Biochemist: The target is a phage tail protein from Escherichia coli, or possibly one domain of it: MTQLASLTAFIENNLPARARIPFTSDMDDITLVPFTKSLGHGQLCTQVRKYTAFLRWDAWPYRKLNPDLVFSLVEAWLADNGGDLRQRLAPDAPAVDVEVDDENEVAWLEISLPLVLSHDTG

The starting design is a 63-residue minibinder: PRVLRFKVDGKAFELIIDGEDAYLDDGKSERSAYPIWSSDGKNLYVLDFDTRILYRVPIKDLQ

Which part of the target matters here?

Structural biologist: A mostly helical surface including Phe10, Asn14 and much of the stretch from Asp68 to Asn81, bordered by loop residues Pro16, Ala17, Arg18 and Asn66. Every structure and binding outcome here is computed, not measured. The starting design is our running best, though it has no reliable placement on the target.

Biochemist: Then binder Tyr34, in strand 4, and loop residue Ser38 have no assignable contacts. Does Y34L with S38H improve predicted recognition?

Structural biologist: No, predicted recognition worsens. This candidate also lacks a dependable pose, so contacts can't say why.

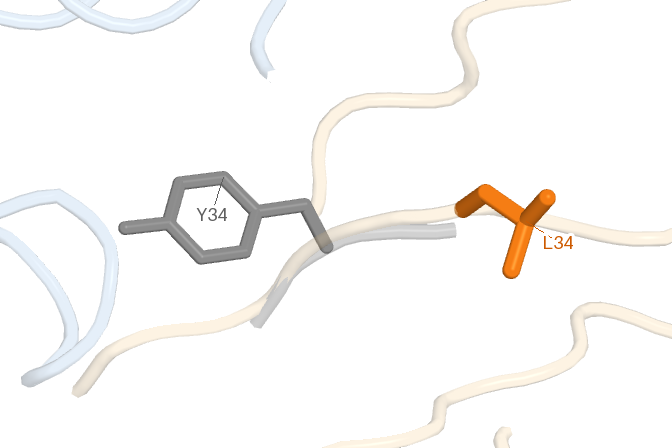
Y34L, with no target residue near enough to draw; close-ups show old side chains in gray, new ones in orange and target residues in blue. Dashes in these pictures mark polar contacts in a single prediction; the text goes by what most predictions agree on, which may be fewer bonds.

Biochemist: I36V in strand 4, with S38M and F49W in loops, also replaces residues without known partners. Would dropping this candidate mean missing a better binder?

Structural biologist: No, drop it; predicted binding declines. Its placement stays uncertain, leaving the cause open.

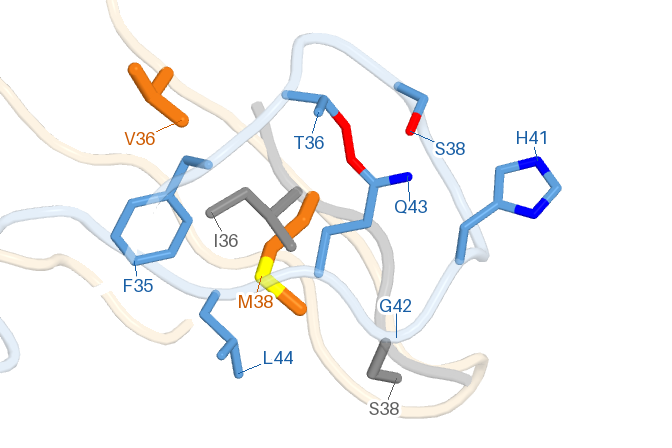
I36V and S38M, the old binder overlaid on the new pose, near target Phe35, Thr36 and His41.

Biochemist: Tell me whether E20R, D21E and R52Q together gain or lose affinity. They sit in a loop, strand 3 and strand 6, again without established contacts.

Structural biologist: They lose predicted affinity. The binder becomes more positive around position 20 and less so at 52, but there is no trustworthy interface to interpret.

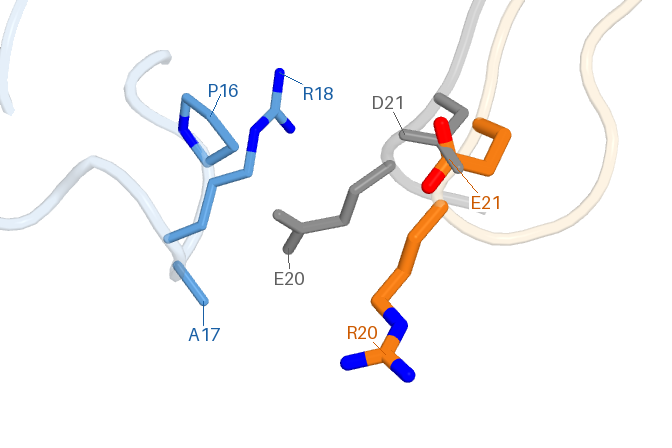
E20R and D21E beside target Pro16, Ala17 and Arg18.

Biochemist: Binder Asp21 and strand 5's Leu47 have no defined partners either. Does D21W with L47F improve recognition?

Structural biologist: Yes, predicted recognition improves greatly, and a credible pose appears. Trp21 lies against target Pro16 and Leu69, and Phe47 against target Asp68 and Ser72. The broad rings probably cover surface the smaller side chains couldn't, though neither earns the credit alone. This becomes the running best.

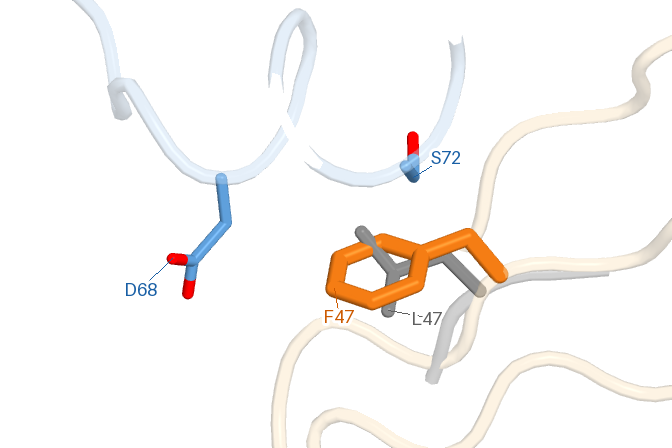
L47F beside target Asp68 and Ser72.

Biochemist: Now binder Glu20 touches target Pro16 and hydrogen-bonds to the Ala17 backbone. Binder Tyr45, in strand 5, covers target Ala76, Ala79 and Asp80, hydrogen-bonding to that aspartate. I'm tempted to drop E20R with Y45V. Would I miss anything?

Structural biologist: No, predicted binding falls sharply and the pose becomes unreliable. Valine lacks tyrosine's reach and hydroxyl, and the new arginine may be repelled by target Arg18.

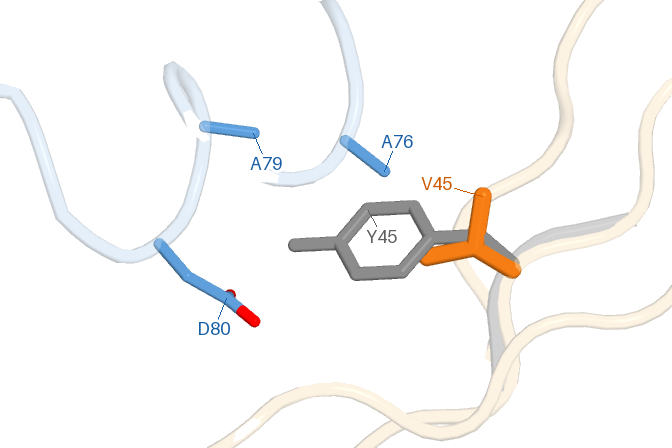
Y45V overlaid on the earlier pose, beside target Ala76, Ala79 and Asp80.

Biochemist: Binder Phe49 meets target Asn66 and Leu69, binder Arg52 forms a salt bridge with target Asp68, and strand 6's Leu54 contacts target Glu75 and Ala76. Do F49W, R52H and L54Y gain or lose affinity?

Structural biologist: They lose much predicted affinity, and no convincing placement survives. Histidine, short and mostly neutral, is a poor salt-bridge substitute, and the larger rings may crowd the helix.

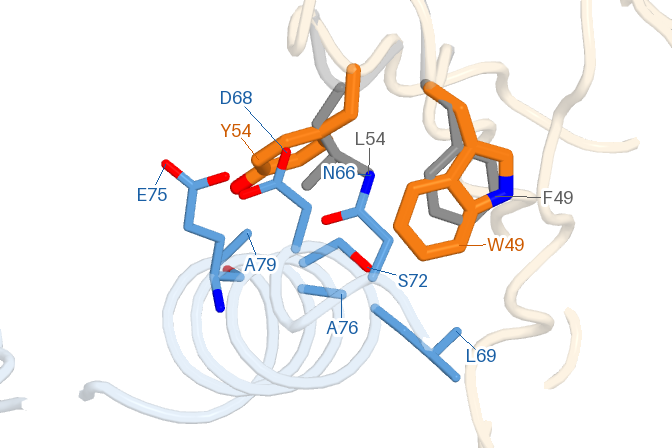
F49W and L54Y overlaid on the earlier pose, near target Asn66, Leu69, Glu75 and Ala76.

Biochemist: Does F49Q with R52Y, replacing those same neighbours of target Leu69 and Asp68, improve recognition?

Structural biologist: No, modelled recognition is far worse, with no settled pose. Losing either the nonpolar ring or the positive charge could explain it.

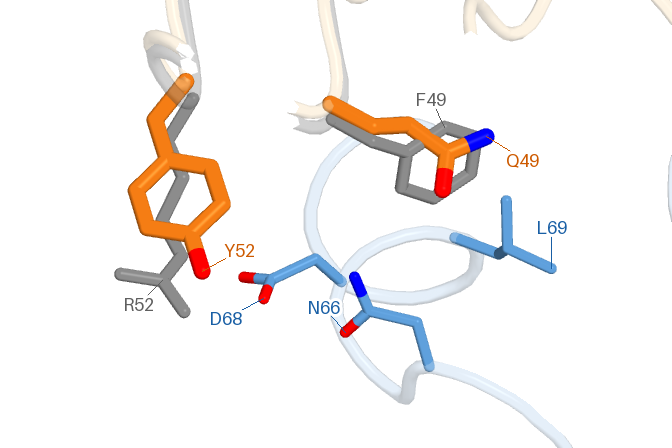
F49Q and R52Y beside target Asn66, Asp68 and Leu69.

Biochemist: Binder Ser38 only grazes target Asp80, whereas Tyr45 hydrogen-bonds to it. Would dropping S38R with Y45I cost me a better binder?

Structural biologist: No, predicted binding drops steeply and the placement turns doubtful. Isoleucine, like valine, can't supply the hydrogen bond, which suggests tyrosine matters, though both replacements come with another change.

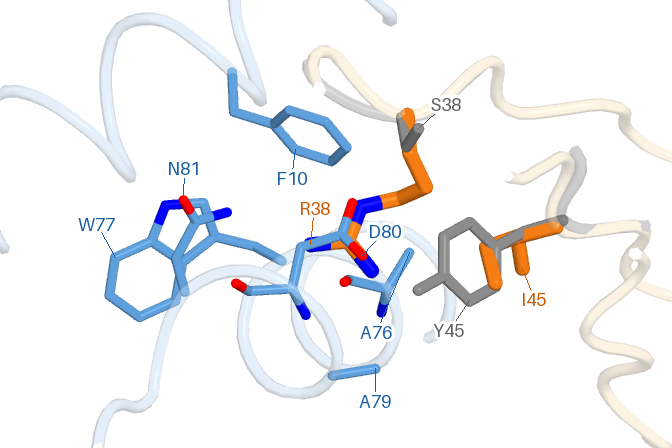
Y45I and S38R overlaid on the earlier pose, near target Phe10, Ala76 and Asp80.

Biochemist: Binder Ile36 nestles among target Phe10, Ser72, Leu73 and Ala76, while Phe49 meets Asn66 and Leu69. Tell me whether I36F with F49Y gains or loses affinity.

Structural biologist: It loses predicted affinity. Phe36 adds target Asn14, and binder Ser39 gains a hydrogen bond to target Asn81. But Tyr49 keeps only Asn66, binder Glu20 and Trp21 leave target Pro16, and the bond to Ala17 goes. The added bulk may tilt the binder away from that loop.

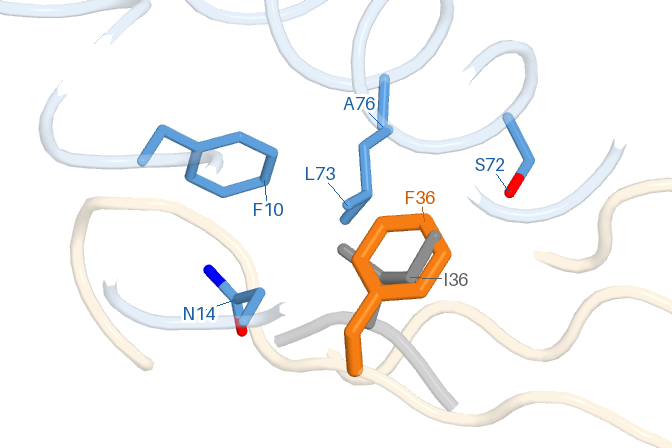
I36F among target Phe10, Asn14, Ser72, Leu73 and Ala76.

Biochemist: Binder Glu20 holds target Pro16 and Ala17, and Phe47 rests on Asp68 and Ser72. Does E20D with F47M improve recognition?

Structural biologist: No, predicted recognition worsens greatly, and the pose is no longer credible. Flexible methionine may not replace a flat ring, though the shorter acid can't be judged separately here.

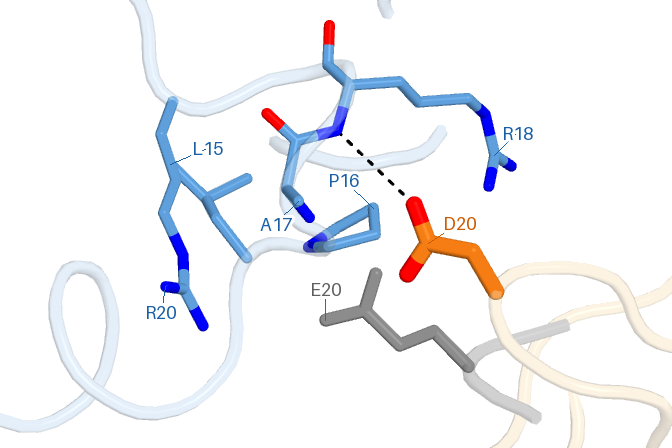
E20D beside target Pro16, Ala17 and Arg18.

Biochemist: F47S with R52Y replaces binder residues that both touch target Asp68. Would I miss a better binder by dropping it?

Structural biologist: No, expected binding is far weaker, without a dependable placement. Removing both the ring and the salt bridge probably leaves that end of the helix poorly held.

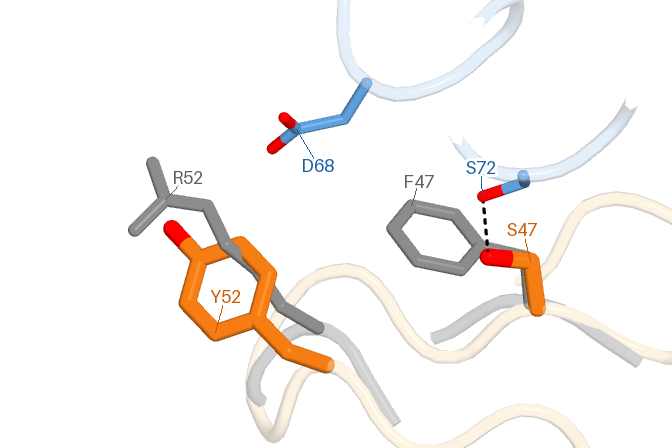
F47S and R52Y beside target Asp68 and Ser72.

Biochemist: E20Q alters the partner of target Pro16 and Ala17, and I36L the residue between target Phe10 and Leu73. Is affinity gained or lost?

Structural biologist: Predicted affinity falls a long way, and the pose becomes uncertain. Both changes roughly preserve size, so the charge at 20 or isoleucine's branching may matter.

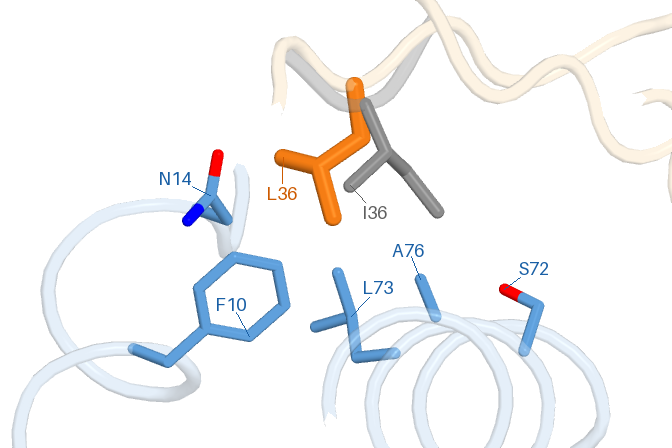
I36L overlaid on the earlier pose, among target Phe10, Ser72, Leu73 and Ala76.

Biochemist: Binder Phe13, in strand 2, has no consistent target contact. Binder Tyr34 touches target Pro16 and Leu69 and hydrogen-bonds to the Asn14 backbone. Does F13Y with Y34F improve recognition?

Structural biologist: Yes, predicted recognition improves greatly. Phe34 gives up the hydrogen bond but adds target Leu73. Binder Glu20 gains a backbone hydrogen bond to target Arg18, while Trp21 leaves Pro16. Shedding the hydroxyl may suit this greasy patch, although Tyr13, still without steady contact, could help indirectly. Both changes enter the running best.

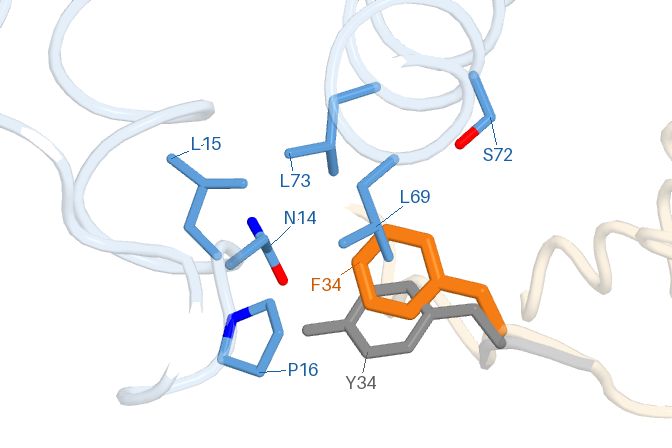
Y34F beside target Asn14, Pro16, Leu69 and Leu73.

Biochemist: Binder Glu20 now also forms a salt bridge with target Arg18. Phe34 covers target Pro16, Leu69 and Leu73, and strand 3's Asp25 has no lasting contact. Would dropping E20D, D25N and F34L mean missing a better binder?

Structural biologist: Yes, keep it as the running best; it is predicted to bind better. Asp20 retains the salt bridge and hydrogen-bonds to the backbones of target Ala17 and Arg18. Leu34 keeps the same partners, and Asn25 stays off the interface. Binder Ile36 and the Trp37 backbone now reach target Asn14, and Arg52 settles against Asp68. Smaller side chains may allow closer seating. Asp20 and Leu34 each appeared in a losing candidate, so their value seems to depend on the surrounding residues.

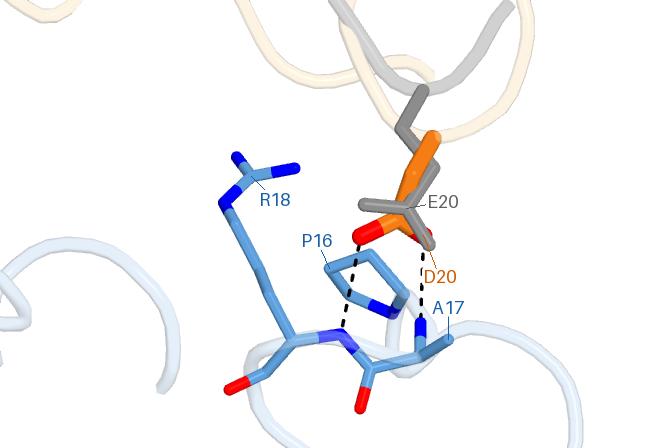
E20D beside target Pro16, Ala17 and Arg18.

Biochemist: Binder Asp20 grips that target loop, Leu34 covers Pro16 and the leucines, and Phe47 lies over Asp68 and Ser72. Do D20W, L34F and F47S gain or lose affinity?

Structural biologist: They lose predicted affinity heavily. Trp20 touches target Pro16, Arg18 and Leu69, but without the hydrogen bonds or salt bridge. Phe34 misses Pro16, and Ser47 merely hydrogen-bonds to Ser72. The new Asn14 contacts vanish, as does binder Trp21's contact with Arg18. Bulk apparently can't replace the polar network, though the missing ring at 47 may contribute.

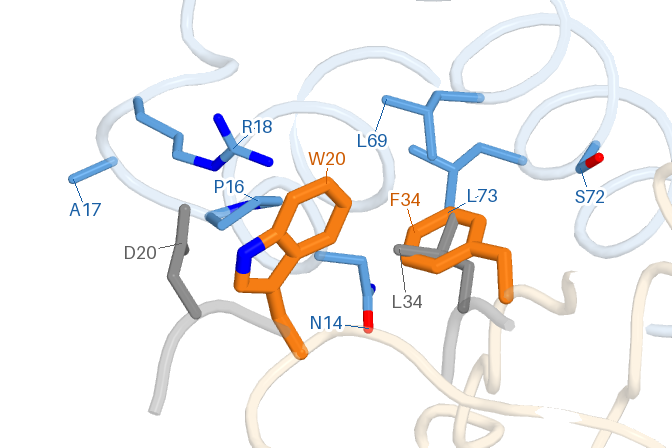
D20W and L34F near target Pro16, Arg18, Leu69 and Leu73.

Biochemist: Binder Ile36, Phe47 and Phe49 together span target Phe10, Asn14 and the helix face from Asp68 to Ala76. Do I36T, F47Q and F49N improve recognition?

Structural biologist: No, computed recognition is much worse, with no reliable pose. These polar replacements probably strip away too much hydrophobic surface.

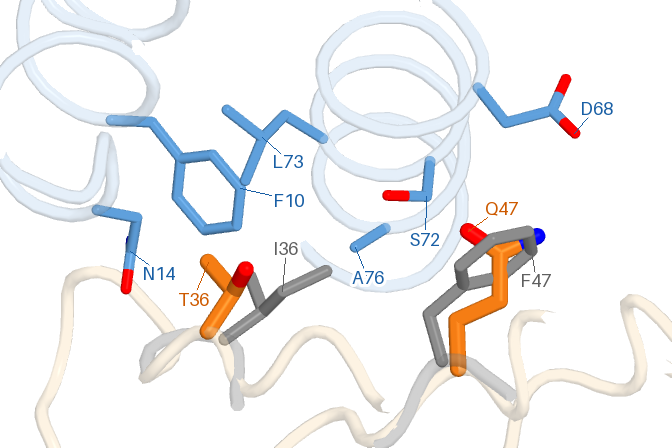
I36T and F47Q overlaid on the earlier pose, near target Phe10, Asp68, Ser72 and Leu73.

Biochemist: Binder Trp37, in strand 4, bonds through its backbone to target Asn14, and loop residue Ser39 brushes target Phe10, Asp80 and Asn81. I'm tempted to drop W37N with S39N. Would I miss a better binder?

Structural biologist: No, predicted binding declines. Asn37 keeps the backbone bond and Asn39 rests against Phe10, but binder Arg52 sits less snugly on target Asp68. Those small differences don't clearly explain the loss.

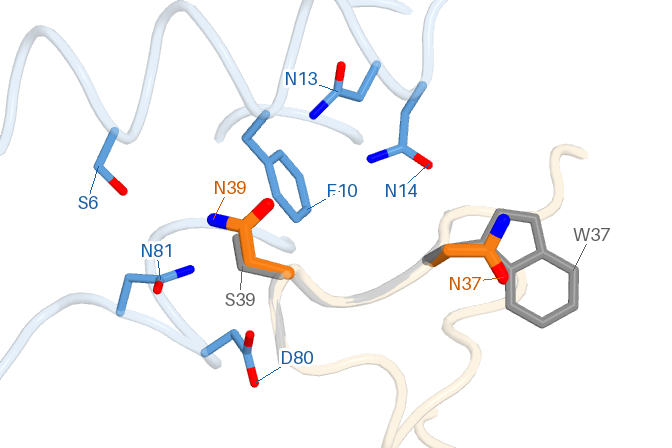
S39N and W37N near target Phe10, Asn14, Asp80 and Asn81.

Biochemist: Binder Ser38 skims target Phe10 and Asp80, while Phe49 contacts Asn66, Asp68 and Leu69. Tell me whether S38H with F49T gains or loses affinity.

Structural biologist: It loses a great deal of predicted affinity, and its placement becomes doubtful. Threonine probably can't cover what the ring did, and histidine may crowd the interface edge.

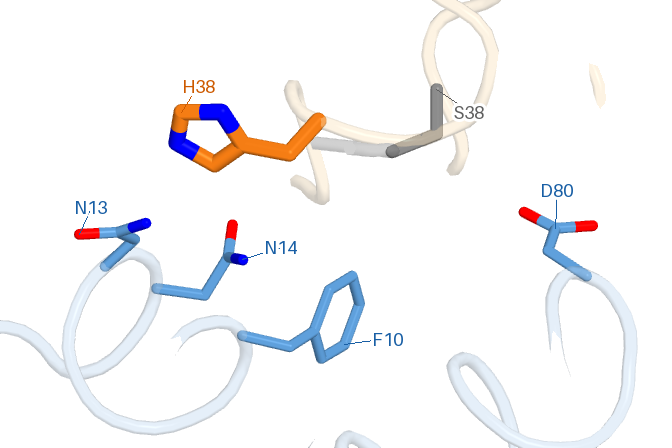
S38H near target Phe10, Asn13, Asn14 and Asp80.

Biochemist: Which design is best overall?

Structural biologist: The one carrying F13Y, E20D, D21W, D25N, Y34L and L47F, with a confidently modelled interface and far better predicted binding than the start: PRVLRFKVDGKAYELIIDGDWAYLNDGKSERSALPIWSSDGKNLYVFDFDTRILYRVPIKDLQ

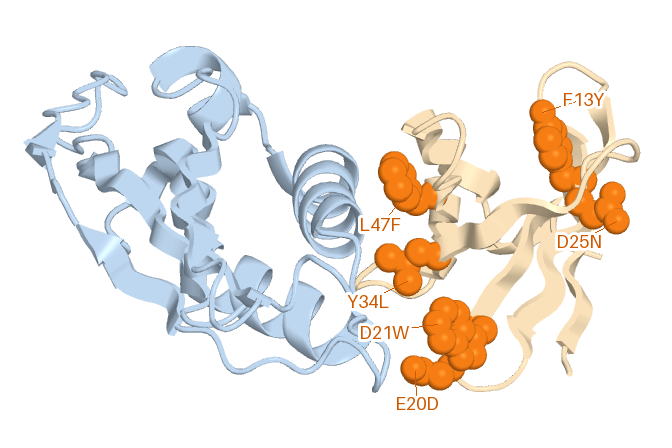
The final complex, target in pale blue and binder in pale orange, with side chains that differ from the start as orange spheres.

Biochemist: What does this target want from a binder?

Structural biologist: The predictions favor a hydrophobic centre with polar anchors around it. In the centre, binder Leu34 and Ile36 cover the patch formed by target Phe10, Pro16, Leu69 and Leu73. Phe47 and Phe49 lay rings along the helix near target Asp68, and Leu54 meets Glu75 and Ala76. At the edges, they favor a short acid at 20 for the target's Arg18 loop with Trp21 alongside, arginine at 52 for target Asp68, and tyrosine at 45 for target Asp80. The backbone at 37 bonds to target Asn14.

They disfavor removing the charges at 20 and 52, replacing the rings at 45, 47 or 49, reshaping Ile36 and enlarging Ser38, though every change comes in combination, so individual roles remain inferences. Binder Asp40 still sits near the like-charged target Asp80, a possible repulsion that no candidate tests.